# Substitutions in an antibody Fv against a cytidine deaminase

The target was cytidine deaminase from Saliphagus, possibly a single domain of it: MTDRQDLIEAAREIQTEAHVPYSEYRVGAAIETTDGEVYTGCNIENANYSNSLHAEEVAVGKAIADGNRDFSRIAVSSSRRDGVTPCGMCRQTLAEFCGEEFPVFCDADGEVEAYTLGELLPAAISEETLE

The starting Fv (heavy chain H:, light chain L:, each numbered sequentially; target residues carry no prefix) was: VH: QVQLQQSGAELVKPGASVKLSCKASGYPFIRAFMYWVKQRPGQGLEWIGEIEILFRATNFNEKFKSKATLTVDKSSSTAYMQLSSLTSEDSAVYYCTRGGSNDYWGQGTLVTVSA VL: DIQMTQSPASLSVSVGETVTITCRASENIKKDLAWYQQKQGKSPQLLVYAASNLKDGVPSRFSGSGSGTQYSLKINSLQSEDFGSYYCQHSRSTPWTFGGGTKLEIK

Predicted complex (target, then binder):
């Protein structure tokens, strides 16, 4: 079982691998499976920012490719430690596998802030809105 | 301006329980963690445990796991610690502190266990 | 659990002197270490976080250093208001244990 601080530290450490030549804003994410495995990801920018890969999606993508579908929590950290939360697309990707109660920990300098996925994505696309 | 206001001193008998409170203001209470710390007179600091407030998830120093129970009232921004089966070794000042940075501490609550 | 060994347990020094307090961790804590000052009858106050970052408002005569398992708090040109107890604490993994403390007495 991963300590909360270890999950945050994994997010902090992986951001050093980020490819961010345009913004120099590094983001790292660490997602934990219900079995306690941790997958990390960092952002990858390209000249067309709308196609850049986000840290959270890289982390989730690695976990999914390794056969995981059940997650317990995610941590996100930026090089500015500014309390960055997952972007709208990352929130929607998490919602494909995680419920409204899913814990999201955001690294703010001096403290860690906790959110539910549901409160970060109150207008999420759901089964009710898709027919 | 962050403040952590703790409940007043307690004089209790051995074997009893006591419930200490820590009321937070000046920051978004449910985003944070609350830590509790023990200090016996003339002694050092001991970390008791923490509660992550949004999910009420607790983590304890093993020494205190059967002694302390941590809870919160989200609507009043108040954290609680209950100490059970009190002995003279539980006589101490107890602090709450905002988790993460530990840059804000309550003023402490003195608990005296006396026959 | 990570153990923190703090030394010395006490010091008696004069105003204007320089003191160094040390903490040794039982394993690598990767600079996840804080220093606190506690004046008699008061709550602890954060001085240094992340081993070397001085909290805003703390006088520059305080400095933290170290890495791995060895960390230090240095107080240059000690002032009369610096007496009290000092504690280190790691934030690497739970439990967040404290060092045993250093009582700094001013002659």

All structures and binding outcomes here are predictions, with no affinity measurements behind them.

## Round 1: H:S101 to R

The first substitution was S to R at position 101, in CDR-H3. The starting design had no reliable pose from which to read the serine's contacts.

The variant was far superior by the score and became the parent. H:R101 formed a salt bridge with D109, hydrogen-bonded to the backbone of A108 and D109, and packed against D109 and the like-charged R81. A long cationic side chain probably anchored the Fv on this acidic loop.

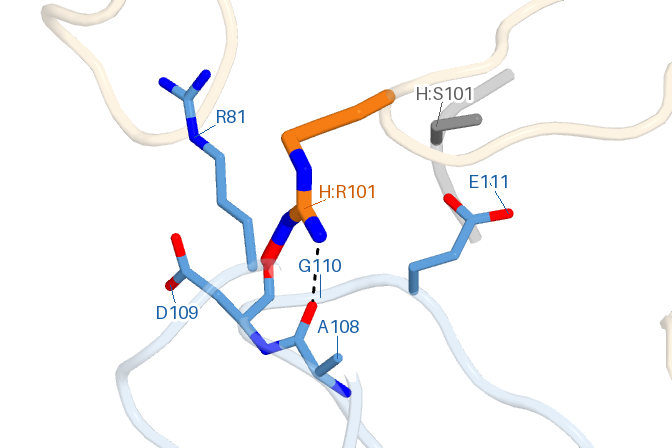
S to R at H:101 near R81, A108 and D109, with the old binder superposed on the new pose (old side chain gray, new orange, target blue). Here and below, any dashes link polar atoms that lie close in one sampled model; the description keeps to bonds found in a majority of the models.

## Round 2: H:F33 to A, L:W96 to F

Two aromatics shrank: F to A at heavy position 33 and W to F at light position 96. H:F33 had rested against R4 and V112, and L:W96 against Q5.

The pair was predicted to improve binding and was kept. H:A33 only grazed R4, while L:F96 still met Q5. H:R101 shifted its packing from D109 to E111, and L:R92 settled against E9. Less bulk may have let the Fv seat differently, though neither substitution was tested alone.

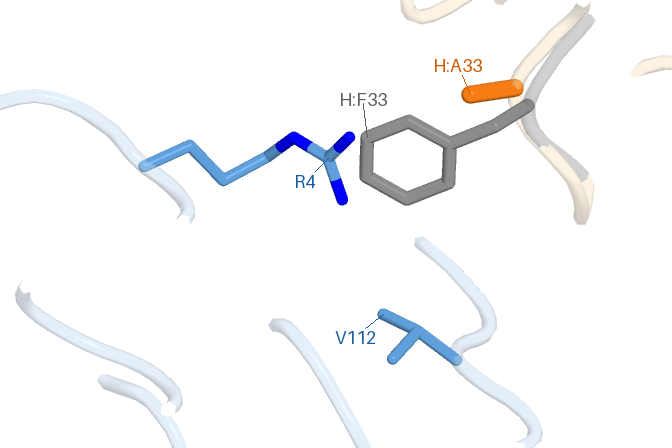
F to A at H:33, beside R4 and V112.

## Round 3: H:E52 to K, H:R101 to S, L:F96 to I

This round combined E to K at heavy position 52, R to S at 101, and F to I at light position 96. H:E52 had packed against R4 and F105, H:R101 had engaged D109 and E111, and L:F96 had touched Q5.

The set was predicted to be severely damaging and was discarded. No reliable pose emerged. Placing lysine beside R4 while removing the partner of D109 plausibly upset charge matching at two sites.

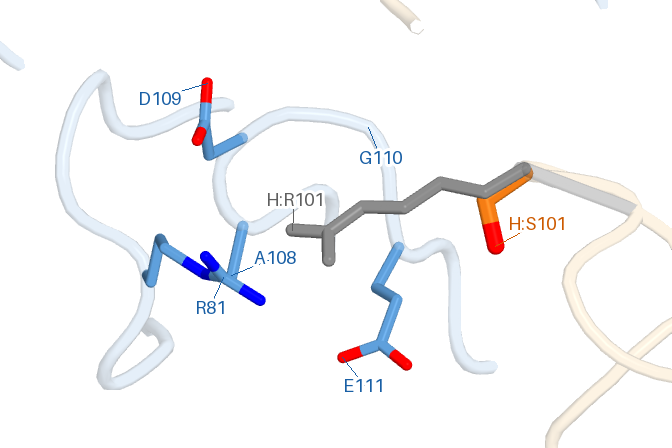
R to S at H:101 near D109 and E111, with the variant superposed on the parent's pose.

## Round 4: H:R31 to H, H:R101 to Y, L:S91 to R

The heavy chain took R to H at position 31 and R to Y at 101, and the light chain S to R at 91. H:R31 had paired with E119, packed against E113 and Y115, and hydrogen-bonded to the A114 backbone. H:R101 had paired with D109, and the L:S91 backbone had bonded to Q5.

The parent stood, as this variant was far inferior by the score. Its placement was uncertain, perhaps because two arginines that paired with target acids had gone together.

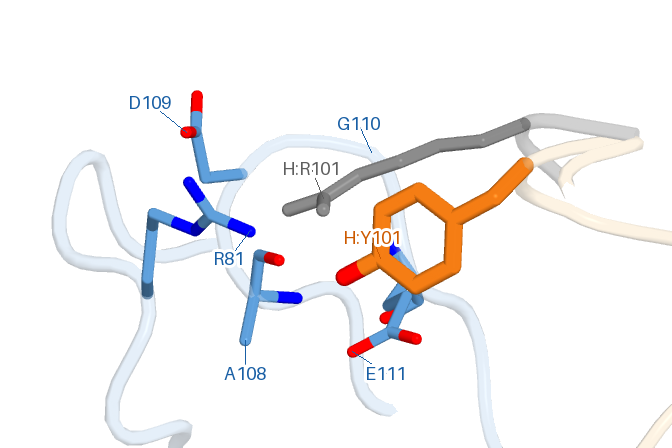
R to Y at H:101 near D109 and E111, with the variant overlaid on the parent's pose.

## Round 5: L:S91 to N

The single substitution was S to N at light position 91, whose backbone had hydrogen-bonded to Q5.

It was predicted to be tolerated, with no real gain, and was not adopted. L:N91 kept the bond, as suits a main-chain contact, although the salt bridge from H:R101 to D109 lapsed.

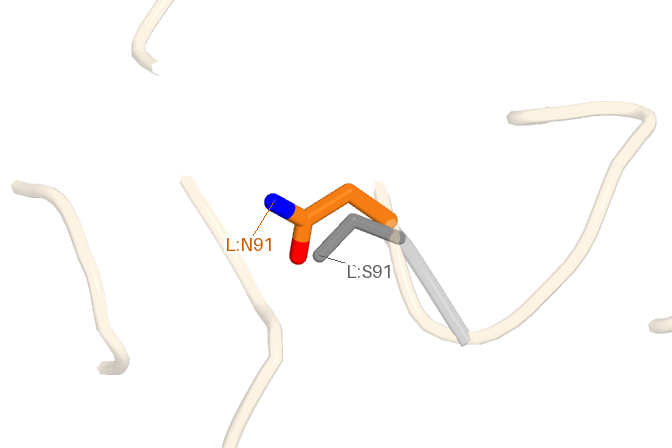
S to N at L:91, with no target residue near enough to draw.

## Round 6: H:A32 to L, L:D32 to E

Two side chains grew: A to L at heavy position 32 and D to E at light position 32. H:A32 had just brushed V112, and L:D32 had sat near the like-charged E9.

Predicted to be advantageous, this variant became the parent. H:L32 packed against E113, and L:E32, still near E9, reached a salt bridge with R12. H:R101 no longer packed against E111. Added reach may have helped at either substituted site.

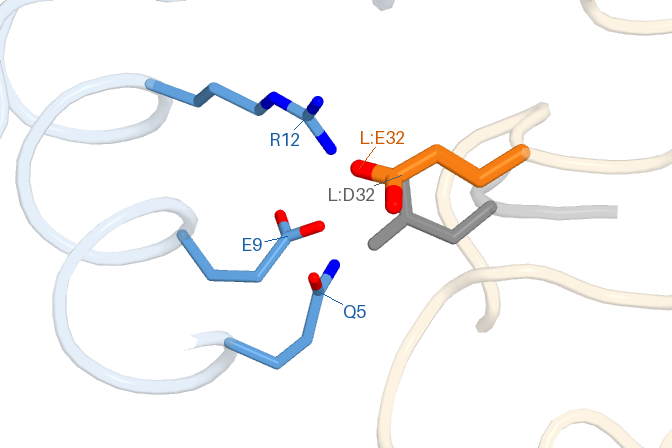
D to E at L:32, with Q5, E9 and R12.

## Round 7: H:R101 to S

Here R to S at heavy position 101 was made alone. In this parent, the arginine lay near R81 and hydrogen-bonded to the D109 backbone.

The reversion was predicted to impair binding, so arginine stayed. Serine retained the backbone bond and L:E32 gained a salt bridge with R81, but H:N59 lost its hydrogen bond to D3. The local contacts explained little, though positive charge near the acidic loop may have mattered.

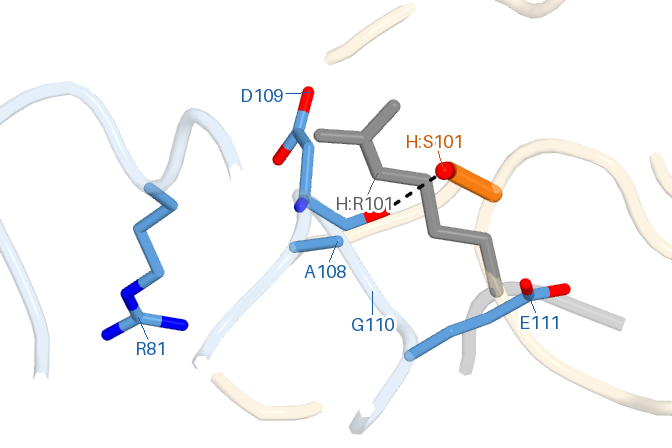
R to S at H:101, facing R81, D109 and E111.

## Round 8: H:R31 to H

The substitution was R to H at heavy position 31, where arginine had contacted E113, A114, Y115 and E119.

The variant was inferior by the score and was dropped. Histidine preserved the A114 backbone bonds and Y115 packing, but lost the E119 salt bridge and E113 contact. Shorter and mostly uncharged, it probably suited this acidic patch less well.

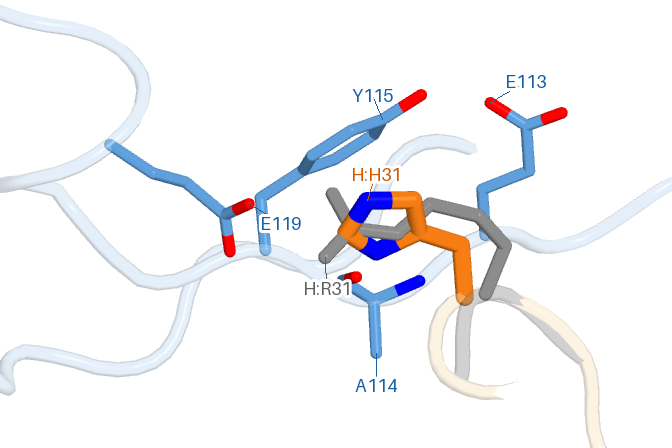
R to H at H:31, alongside E113, A114, Y115 and E119.

## Round 9: H:R31 to K, L:R92 to K

This round made R to K at heavy position 31 and light position 92. H:R31 had paired with E119 and packed against E113 and Y115, while L:R92 had formed salt bridges with E9 and E13.

Binding was predicted to be impaired, and the parent was retained. H:K31 kept the E119 bridge but left E113. L:K92 still touched E9 but lost both bridges, while L:E32 gained one with R81. Arginine's broad guanidinium may have spanned neighboring acids better than lysine could, though the cost could not be assigned to one site.

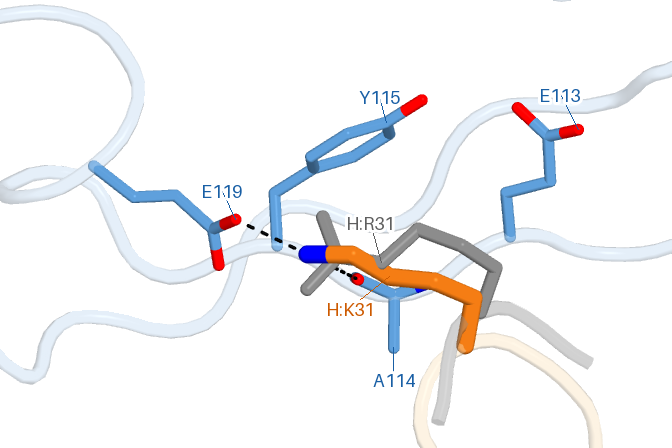
R to K at H:31, with E113, A114, Y115 and E119.

## Round 10: H:E52 to Q, H:F55 to V

CDR-H2 received E to Q at position 52 and F to V at 55. H:E52 had packed against R4, F105 and A114, and H:F55 against P103, F105, Y115 and T116.

The pair proved far inferior by the score and was rejected. H:Q52 touched only R4 and H:V55 only P103. New packing by H:L54 and H:R101 apparently could not offset the loss of cover over the largely hydrophobic strand surface.

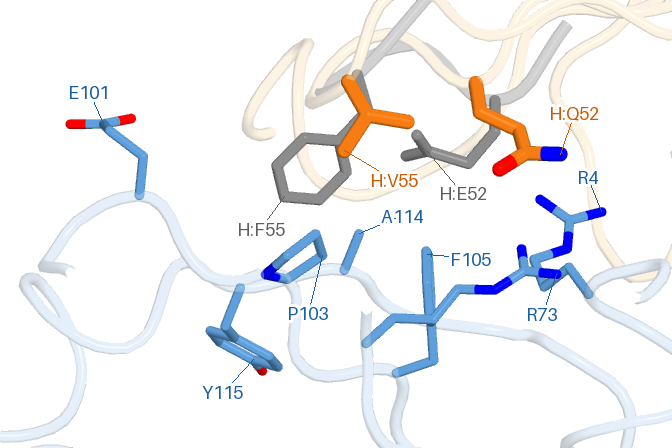
F to V at H:55 and E to Q at H:52, near R4, P103, F105 and Y115.

## Round 11: L:F96 to I

Next came F to I at light position 96, where the ring had leaned on Q5.

The score was essentially level, and the parent kept phenylalanine. L:I96 made no lasting target contact, while H:R101 gained a bond to the A108 backbone. The ring's contact with Q5 thus seemed dispensable.

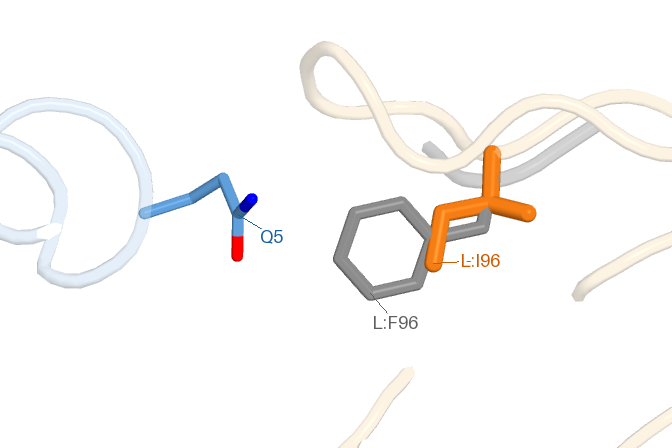
F to I at L:96, next to Q5.

## Round 12: H:E50 to W, H:F55 to R, L:E32 to M

The substitutions were E to W at heavy position 50, F to R at 55, and E to M at light position 32. H:E50 had paired with R4 near D3, H:F55 had covered the surface around F105, and L:E32 had paired with R12.

Together they were predicted to impair binding greatly, and none was kept. The Fv found no dependable pose. Removing two salt bridges and putting charge on a hydrophobic patch could each have contributed.

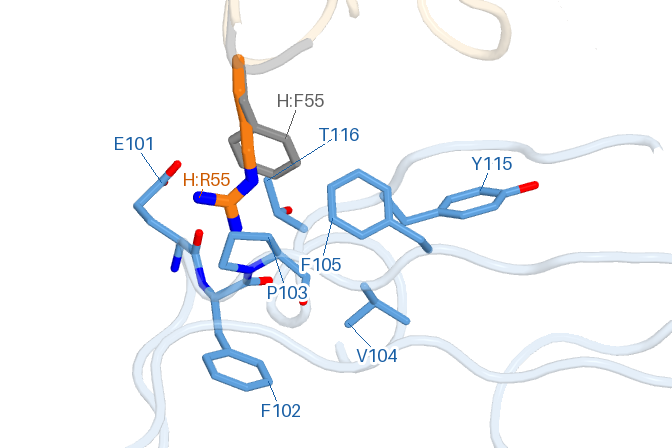
F to R at H:55 near P103, F105 and Y115, with the variant superposed on the parent's pose.

## Round 13: H:E50 to K, H:E52 to I, H:L54 to I

CDR-H2 took E to K at position 50, E to I at 52 and L to I at 54. Both glutamates had contacted R4, and H:L54 had packed against A114 and Y115.

This combination was predicted to be highly damaging, leaving the parent in place. No pose could be trusted. Trading two acids beside R4 for a base and a hydrophobe likely turned attraction into repulsion.

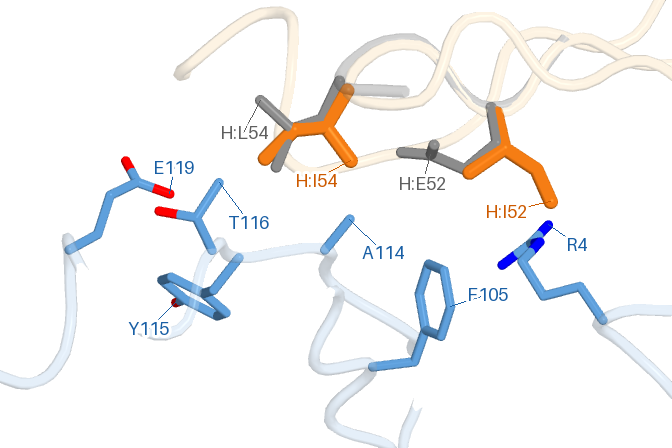
L to I at H:54 and E to I at H:52 near R4, A114 and Y115, with the variant overlaid on the parent's pose.

## Round 14: H:L32 to I, H:E52 to D, H:L54 to Y

The heavy chain received L to I at position 32, E to D at 52 and L to Y at 54. H:L32 had rested against E113, H:E52 against R4, F105 and A114, and H:L54 against A114 and Y115.

By the score the variant was far inferior, and it was set aside. H:D52 formed a salt bridge with R4 and H:Y54 hydrogen-bonded to E119. However, H:D52 lost F105 and A114, H:I32 only skimmed the target, and H:F55 left Y115. The new polar bonds seemingly did not repay the disturbed packing.

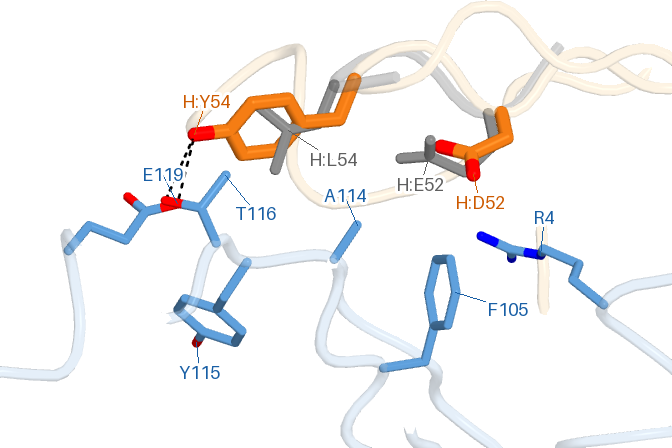
L to Y at H:54 and E to D at H:52, with R4, F105, Y115 and E119.

## Round 15: H:G100 to Y, L:K30 to H, L:N53 to S

This round joined G to Y at heavy position 100 with K to H at light position 30 and N to S at 53. H:G100 had scarcely reached G110, L:K30 had paired with E13, and L:N53 had no stable contact.

The set was predicted to be advantageous and was carried forward. H:Y100 packed against R4, Q5, I8, E111 and V112, hydrogen-bonded to Q5, and bonded through its backbone to E111. L:Y49 also engaged D109, while neither new light-chain residue held a contact. Tyrosine filling the space between helix and strand was the likeliest cause, though it was not tested alone.

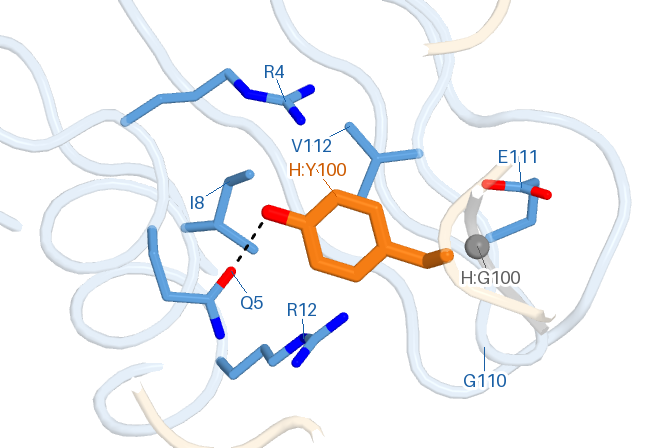
G to Y at H:100, among R4, Q5, I8, E111 and V112.

## The resulting design

The round 15 variant was the best overall, far superior to the start by the score and with a confidently predicted interface: VH: QVQLQQSGAELVKPGASVKLSCKASGYPFIRLAMYWVKQRPGQGLEWIGEIEILFRATNFNEKFKSKATLTVDKSSSTAYMQLSSLTSEDSAVYYCTRGYRNDYWGQGTLVTVSA VL: DIQMTQSPASLSVSVGETVTITCRASENIHKELAWYQQKQGKSPQLLVYAASSLKDGVPSRFSGSGSGTQYSLKINSLQSEDFGSYYCQHSRSTPFTFGGGTKLEIK

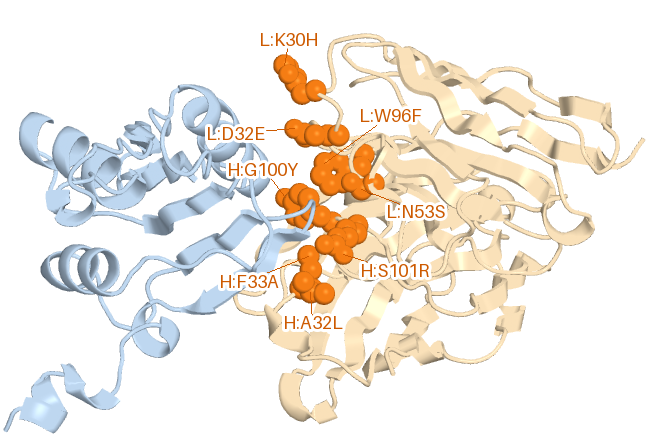
The final complex, with the target pale blue, the binder pale orange and side chains that differ from the start as orange spheres.

## What this target wants

The predictions favored arginines facing the target's acids: H:R101 at D109, H:R31 at E119, and L:R92 at E9 and E13. Single substitutions supported the first two directly. They also favored glutamates facing its bases, with H:E50 and H:E52 at R4 and L:E32 at R12.

The preferred packing came from hydrophobic H:L54 and H:F55 over P103, F105 and A114 to T116, leucine at H:32, and aromatic H:Y100 between helix and strand. These preferences rested on combined substitutions. L:91 accepted asparagine and L:96 isoleucine with little predicted effect.

The predictions argued against replacing the paired arginines, placing positive charge beside R4, and putting a small or charged residue at H:55. Every variant that altered CDR-H2 was far inferior by the score, even when it gained a salt bridge.